# Nanobody edits at a helix-and-loop site on SdhE

This site on the FAD assembly factor SdhE from Pseudomonadota mixes leucines and prolines with charged side chains and exposed loop backbone. A binder has to cover the nonpolar surface without stripping water from polar groups and leaving them unpaired.

Target sequence: MTPEQEFNRLRWRCRRGMRELDTLLMTFAEQRYAVAGTAGQAAFRRLLSLPDPEIVALLDGRLRSDDADLAAVVAQVLGERLSGGDHGRG

Starting nanobody: EVQLVESGGGVVQPGGSLRLSCAASGFTISNYYLYWYRQAAGIERELIASIDVGGLALYVDSVKGRFTISRDNSENTMYLQMNSLRAEDTGLYYCAAITSGKAGYFDEESIDYWGQGTLVTVSS

Here is the predicted structure of the unmutated complex.
């Protein structure tokens, strides 16, 4: 699988069918993933493997991880919400 | 027949500890997301901890640092170690499982298997 095919698969996994969630995940994938380093990339892929209610709960602060790399990626995804949030909460 | 059976509940003083077990039969837990839910009297059942197929654990704030979820696929069992117990931890504790092969949105209605619950009472 080429790097482009791998990235397209990652972007497909970001589509969860919830507008706000999809925007947050896709924004990180497009703007931060390539420079997140090996640990950050693995942590983001692990975030995408979780069920949607758990992803939402992590982003809302209702759930917390004991994995530092995942916690860091969650914080970075939320940071994209602040920088890309001129569309409002919807 | 498929079953999840919780055990380890009981009466304990504040500050005490309990270890809950959730033993699965009729299926193997290796490809399942596993959960602990709790239900206090008069309140909707709430998720308190989860563990994915690779062992990644998540917790609600009220239990983080006090509770530890774990899984032992060779024993086909999930655990919840509960330390520093408080009165608000009193309730029925349920284990639940959902196959990791499901895609998209999950909620309580998507859970494949539920246990019957084990009662934890924290009283002074």
């Amino acid at each position: 699988m080429t790097p482009e095919q791998e990235f397209n698969r990652l972007r497909w996994r970001c589509r969860r069918g919830m507008r706000e969630l999809d925007t947050l995940l896709m924004t990180f994938a497009e703007q931060r993933y390539a420079v997140a380093g090996t640990a950050g990339q693995a942590a983001f892929r692990r975030l995408l493997s979780l069920p949607d209610p758990e992803i939402v709960a992590l982003l809302d602060g209702r759930l917390r991880s004991d994995d530092a790399d995942l916690a860091a990626v969650v914080a970075q995804v939320l940071g994209e919400r602040l920088s890309g949030g001129d569309h409002g909460r919807g | 027949e498929v079953q999840l059976v919780e055990s380890g509940g009981g009466v304990v003083q504040p500050g005490g500890s309990l270890r809950l077990s959730c033993a699965a039969s009729g299926f193997t837990i290796s490809n399942y997301y596993l959960y602990w839910y709790r239900q206090a009297a008069g309140i909707e059942r709430e998720l308190i901890a989860s563990i994915d197929v690779g062992g990644l654990a998540l917790y609600v704030d009220s239990v983080k640092g006090r509770f530890t979820i774990s899984r032992d696929n060779s024993e086909n069992t999930m655990y919840l170690q509960m330390n520093s117990l408080r009165a608000e931890d009193t309730g029925l504790y349920y284990c639940a499982a959902i196959t990791s092969g499901k895609a998209g949105y999950f909620d309580e209605e998507s859970i494949d298997y539920w246990g019957q619950g084990t009662l934890v009472t924290v009283s002074s």

All structures and outcomes here come from computational prediction, and none is measured. Residues are numbered sequentially along each chain, not by an antibody scheme. Each mutant is made from, and compared with, the incumbent, the best design so far.

## The CDR2 edge and the target's prolines

The first mutant carries Tyr59Phe in CDR2, where the tyrosine shares a backbone hydrogen bond with target Arg64. The edit is predicted to be damaging. No reliable pose emerges, so any role for the missing hydroxyl is uncertain.

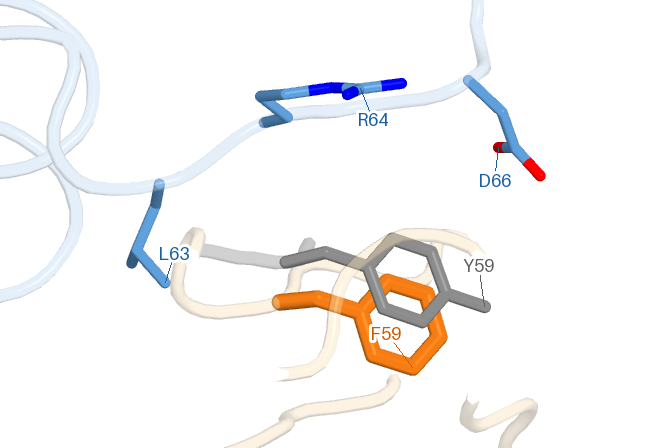
Tyr59Phe, with the old side chain gray, the new one orange, and target Leu63, Arg64 and Asp66 blue. Only one of the repeated predictions is pictured each time, with dashes for its possible hydrogen bonds; the text follows the consensus of the predictions, so the two can differ.

Tyr35Phe and Phe106Pro come together. Binder Tyr35 lies against target Glu54 and hydrogen-bonds to it, while binder Phe106 covers target Pro51 and Pro53. The modelled interaction gets weaker, and the binder cannot be placed with confidence. Losing either the hydroxyl or the aromatic cover could be responsible.

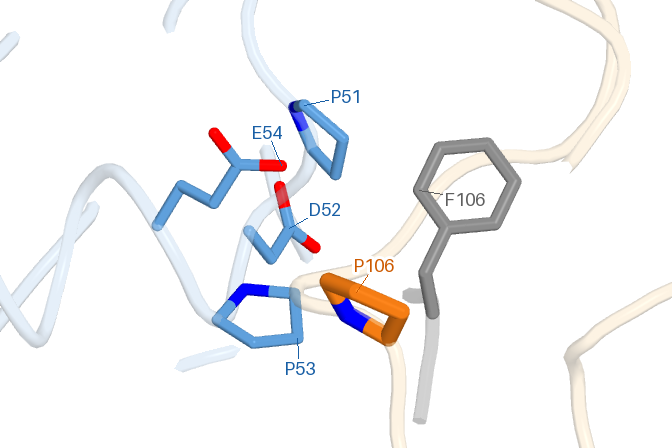
Phe106Pro, laid onto the earlier pose, with target Pro51, Asp52, Pro53 and Glu54.

Gly104Arg adds a side chain at a CDR3 position with no consistent target contact. It is predicted to be helpful, and this mutant becomes the incumbent. The arginine only grazes target Pro53, which explains little, though attraction to nearby acidic residues may contribute.

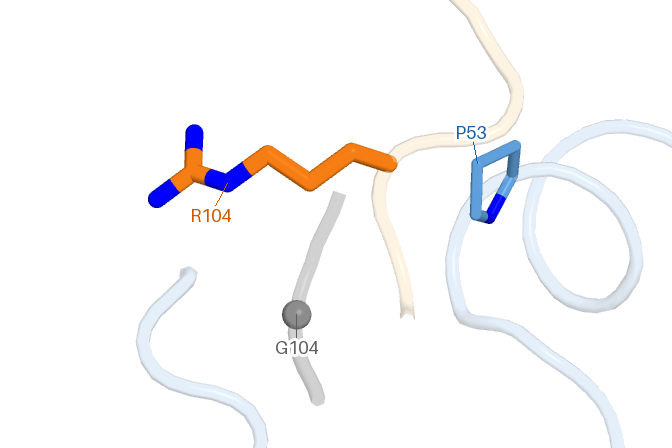
Gly104Arg near target Pro53, with the old binder laid onto the new pose.

## The middle of CDR2

Leu56Ile alters a side chain resting against target Arg46, Leu50 and Leu70. The result is computed to be unfavorable. Isoleucine keeps only the Arg46 contact, suggesting that branching nearer the backbone fits less well in this incumbent.

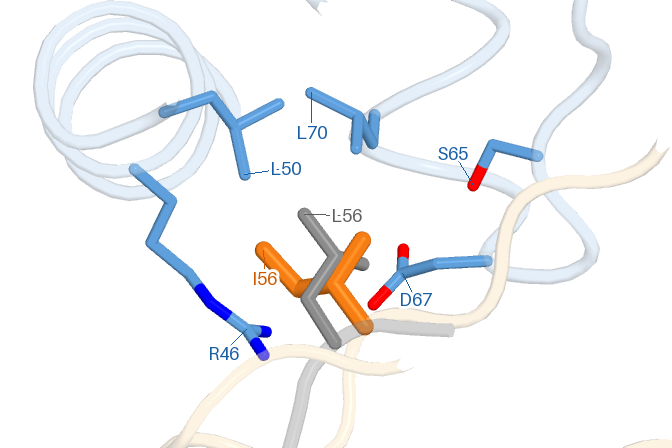
Leu56Ile among target Arg46, Leu50 and Leu70.

Leu56Phe replaces the same leucine, with its three partners, by an aromatic residue. The modelled interaction gets much weaker. There is no dependable pose, but the ring may be too bulky for the space.

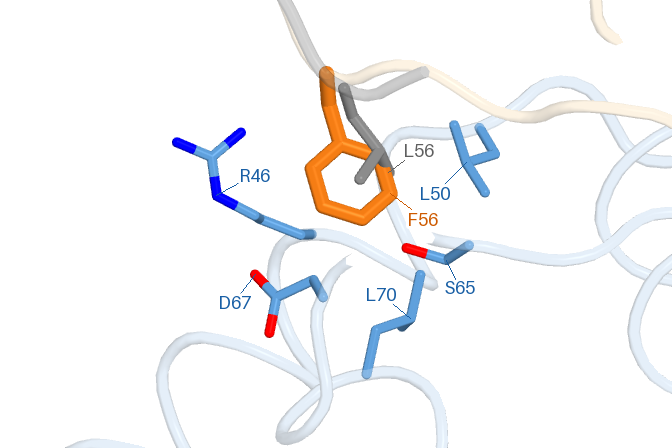
Leu56Phe with target Arg46, Leu50 and Leu70.

Ala57His enlarges a residue that just brushes target Arg64, Ser65 and Asp66. It is predicted to be harmful. Histidine lies against Asp66 and hydrogen-bonds to it, while binder Lys64 loses its salt bridge to that aspartate, plausibly a poor exchange.

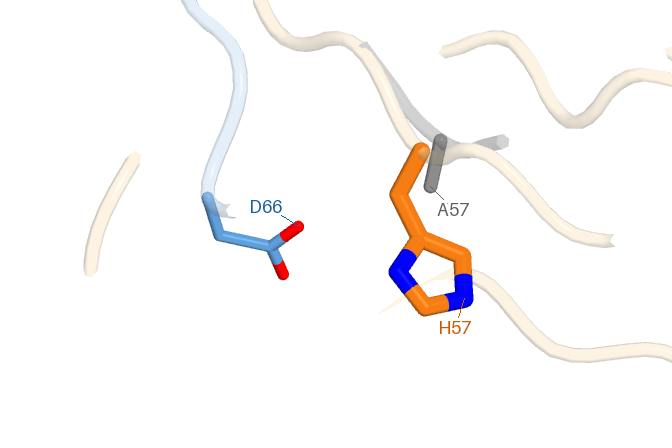
Ala57His beside target Asp66.

Another mutant combines Leu58Ile with Tyr59Phe. Binder Leu58 nestles among target Glu54, Leu58, Leu63 and Ser65. In this incumbent, binder Tyr59 leans on target Asp66 besides bonding to the Arg64 backbone. The pair is predicted to be severely damaging and yields no trustworthy pose. Reshaping such a well-surrounded leucine may be costly, but that edit is not tested alone.

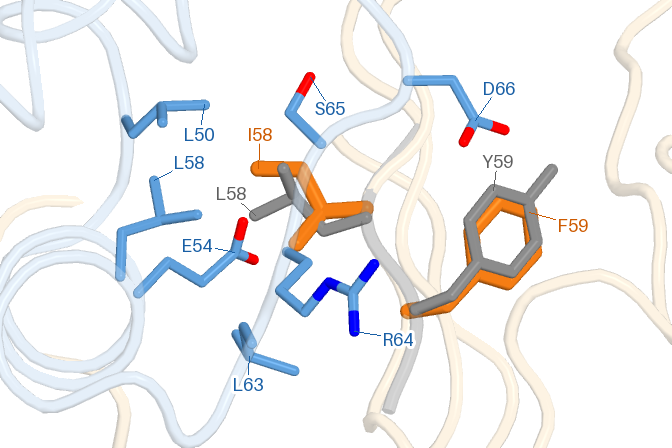
Leu58Ile and Tyr59Phe with target Glu54, Leu58 and Leu63 through Asp66.

## CDR3 and the target loop around Asp66

Arg104Tyr replaces the arginine that skims target Pro53. The modelled interaction weakens. Tyrosine makes only glancing contact with target Asp52, and the bridge from binder Lys64 to target Asp66 disappears. With glycine also faring worse than arginine, positive charge seems useful here.

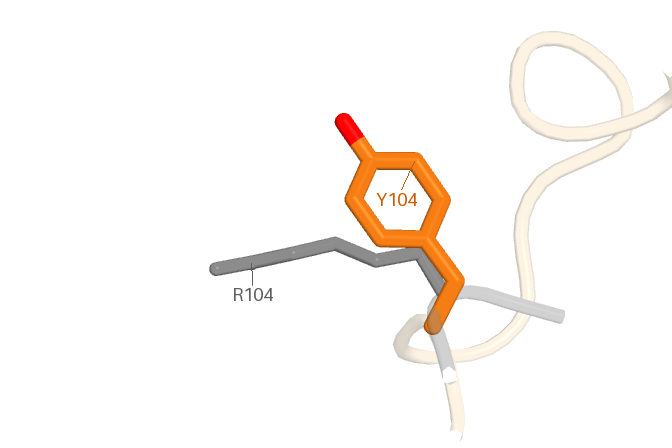
Arg104Tyr, with the old binder laid onto the new pose and no target residue close enough to draw.

Tyr59Gly removes the ring lying on target Asp66 and is computed to be unfavorable. The backbone bond to target Arg64 survives, but the ring contact and binder Lys64's salt bridge do not. Tyrosine may help organize this edge of the interface.

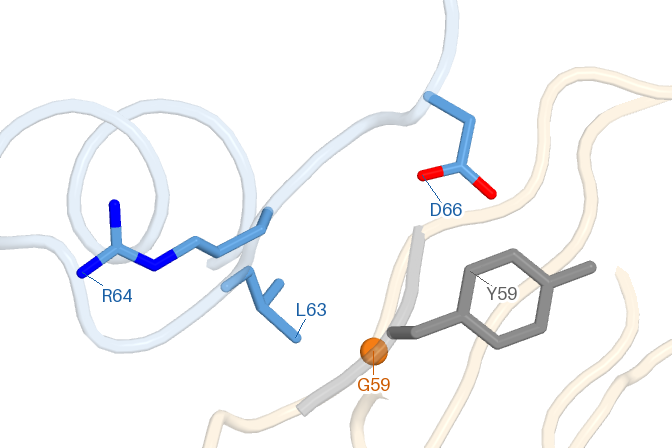
Tyr59Gly with target Leu63, Arg64 and Asp66.

Ala103Gly and Phe106Gly strip two CDR3 side chains, the alanine lightly touching target Pro51 and the phenylalanine covering target Pro53. The combination is predicted to be very harmful. No pose is convincing, and either lost nonpolar contact or a floppier loop could be the cause.

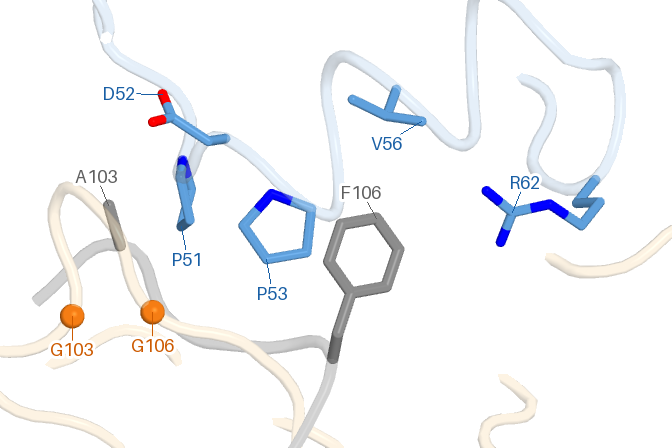
Phe106Gly and Ala103Gly, laid onto the earlier pose, near target Pro51, Asp52 and Pro53.

## CDR1 and the neighboring loops

Tyr33Trp is paired with Tyr59Ser. Binder Tyr33 hydrogen-bonds to the backbone of target Ser49 and sits against Leu50 and Pro51, while binder Tyr59 meets target Arg64 and Asp66. The modelled interaction becomes far weaker, without a reliable pose. Crowding by tryptophan and loss of the Tyr59 ring are both possible reasons.

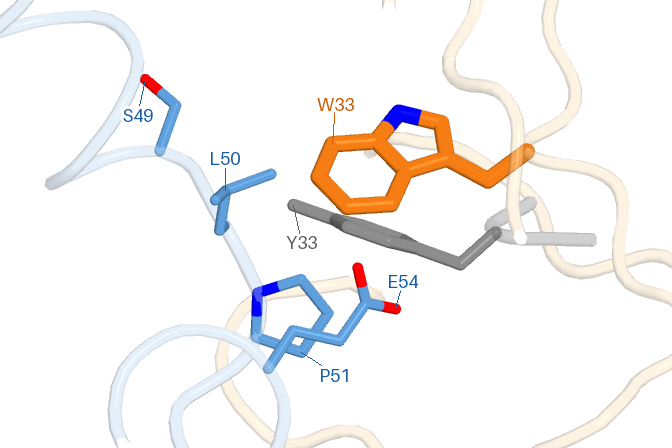
Tyr33Trp with target Ser49, Leu50, Pro51 and Glu54.

Tyr59Trp and Phe106His exchange the rings that touch target Asp66 and Pro53, respectively. This mutant is predicted to be damaging. Tryptophan keeps only the backbone bond to target Arg64, and histidine scarcely reaches target Asp52 and Pro53. Binder Leu56 also leaves target Leu50, and binder Lys64 loses its salt bridge. Either edit could be loosening the fit.

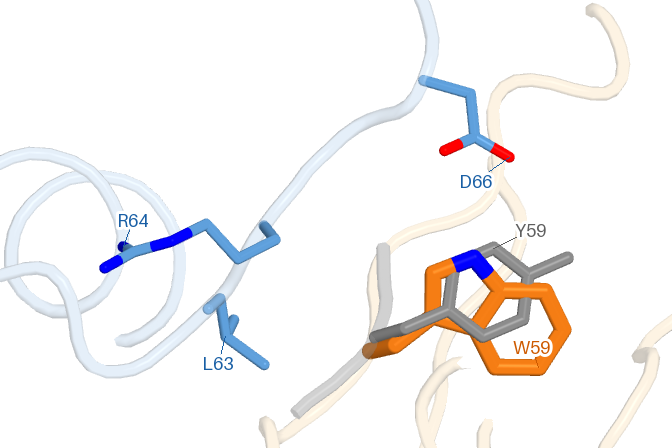
Tyr59Trp beside target Leu63, Arg64 and Asp66.

Tyr33His and Leu56Ile change two residues that share target Leu50. The tyrosine also contacts target Ser49 and Pro51, and the leucine target Arg46 and Leu70. The pair is predicted to be advantageous, and both edits join Arg104 in the incumbent.

His33 now rests on target Pro51, and Ile56 on target Arg46 and Leu50. Binder Ala103 gains a backbone hydrogen bond with target Asp52, while binder Ser50 loses its bond to target Glu54. Since Leu56Ile alone is unfavorable, the smaller histidine may let the binder settle differently, although Tyr33His is not tested by itself.

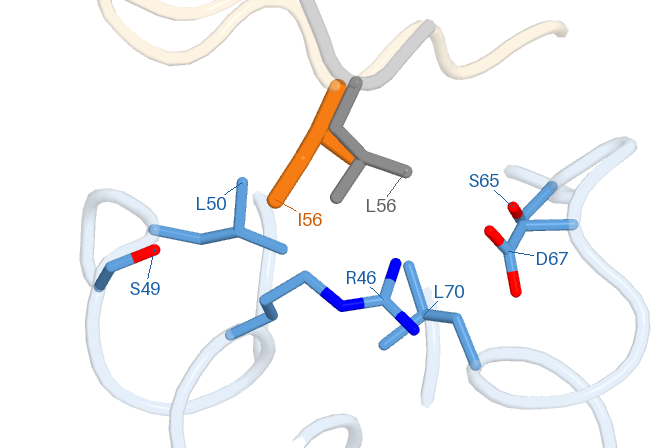
Leu56Ile with target Arg46, Ser49, Leu50 and Leu70.

## CDR3 positions 103 and 108

Ala103Gly comes with Glu108Phe. The alanine now sits on target Pro51 and bonds to the Asp52 backbone, whereas the glutamate has no persistent target contact. Together the edits are computed to be unfavorable. Neither new residue holds a contact, so this part of the loop may have slipped.

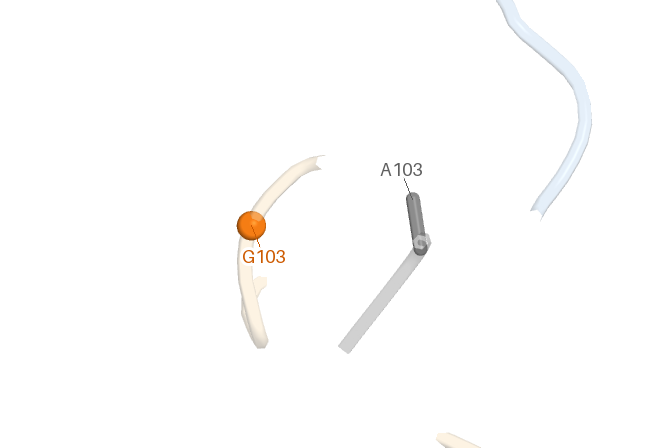
Ala103Gly, with the old binder laid onto the new pose and no target residue within drawing range.

Glu108Phe alone changes only that noncontacting glutamate. It is predicted to be highly damaging. Phenylalanine also stays off the target, yet binder Ile56 trades target Leu50 for Leu70, binder Leu58 leaves target Glu54, and binder Arg104 meets target Trp12. The effect appears indirect, perhaps acting through the shape of CDR3.

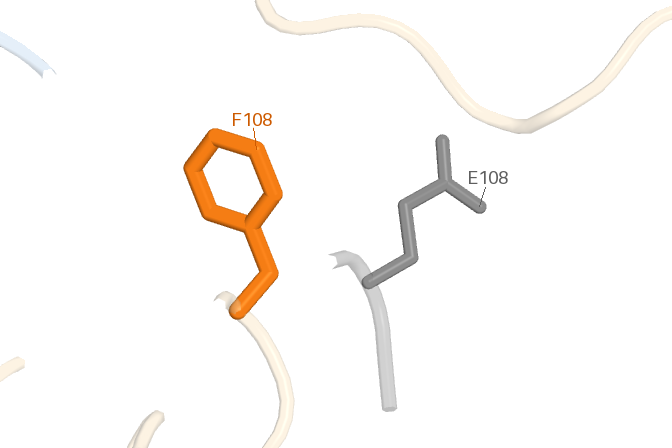
Glu108Phe, with no target residue near enough to show.

Ala103Gly alone removes the methyl group at target Pro51. The modelled interaction gets much weaker. The backbone bond to target Asp52 remains but the proline contact goes, suggesting that the methyl supplies packing or restrains the loop. The contacts do not explain why each single edit costs more than the two together.

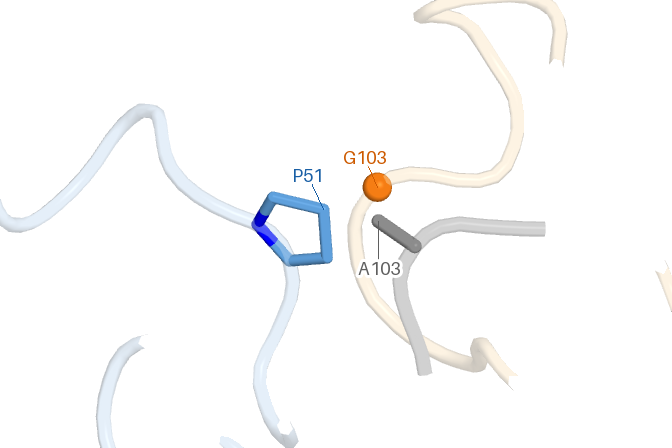
Ala103Gly beside target Pro51.

## The whole interface

The best design carries Tyr33His, Leu56Ile and Gly104Arg. Its modelled interaction is far stronger than that of the starting nanobody, and its interface is predicted with moderate confidence.

Final nanobody: EVQLVESGGGVVQPGGSLRLSCAASGFTISNYHLYWYRQAAGIERELIASIDVGGIALYVDSVKGRFTISRDNSENTMYLQMNSLRAEDTGLYYCAAITSGKARYFDEESIDYWGQGTLVTVSS

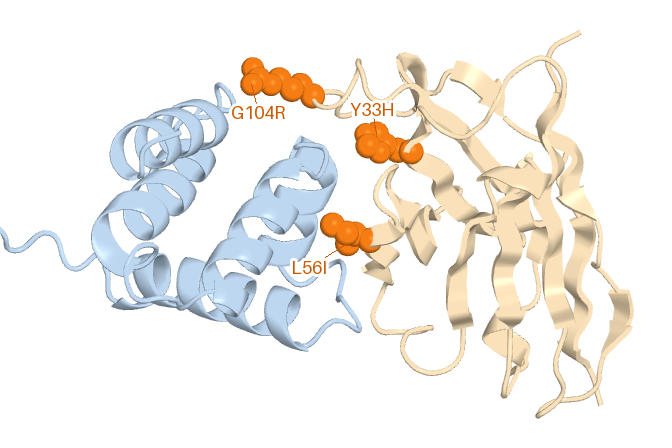
The final complex, with the target pale blue, the binder pale orange, and side chains that differ from the start as orange spheres.

In CDR3, the predictions favor positive charge flanked by nonpolar side chains. In the final model, binder Arg104 forms a salt bridge with target Asp52 and a hydrogen bond to the backbone of target Arg15, despite the like charge of target Arg16 nearby. Binder Ala103 fits against target Pro51, and binder Phe106, edited only in combinations, covers target Met18, Asp52 and Pro53. Binder Tyr35 and Tyr105 supply hydrogen bonds to target Glu54.

In CDR2, they favor aliphatic side chains against the target's leucines: binder Leu58, and Ile56 when accompanied by His33. They also favor tyrosine at binder position 59, beside the salt bridges from binder Asp61 and Lys64 to target Arg64 and Asp66.

The predictions argue against phenylalanine at binder positions 56 and 108, glycine at 103, and histidine at 57. The salt bridge to target Asp66 also looks worth protecting, since its loss recurs among unfavorable mutants.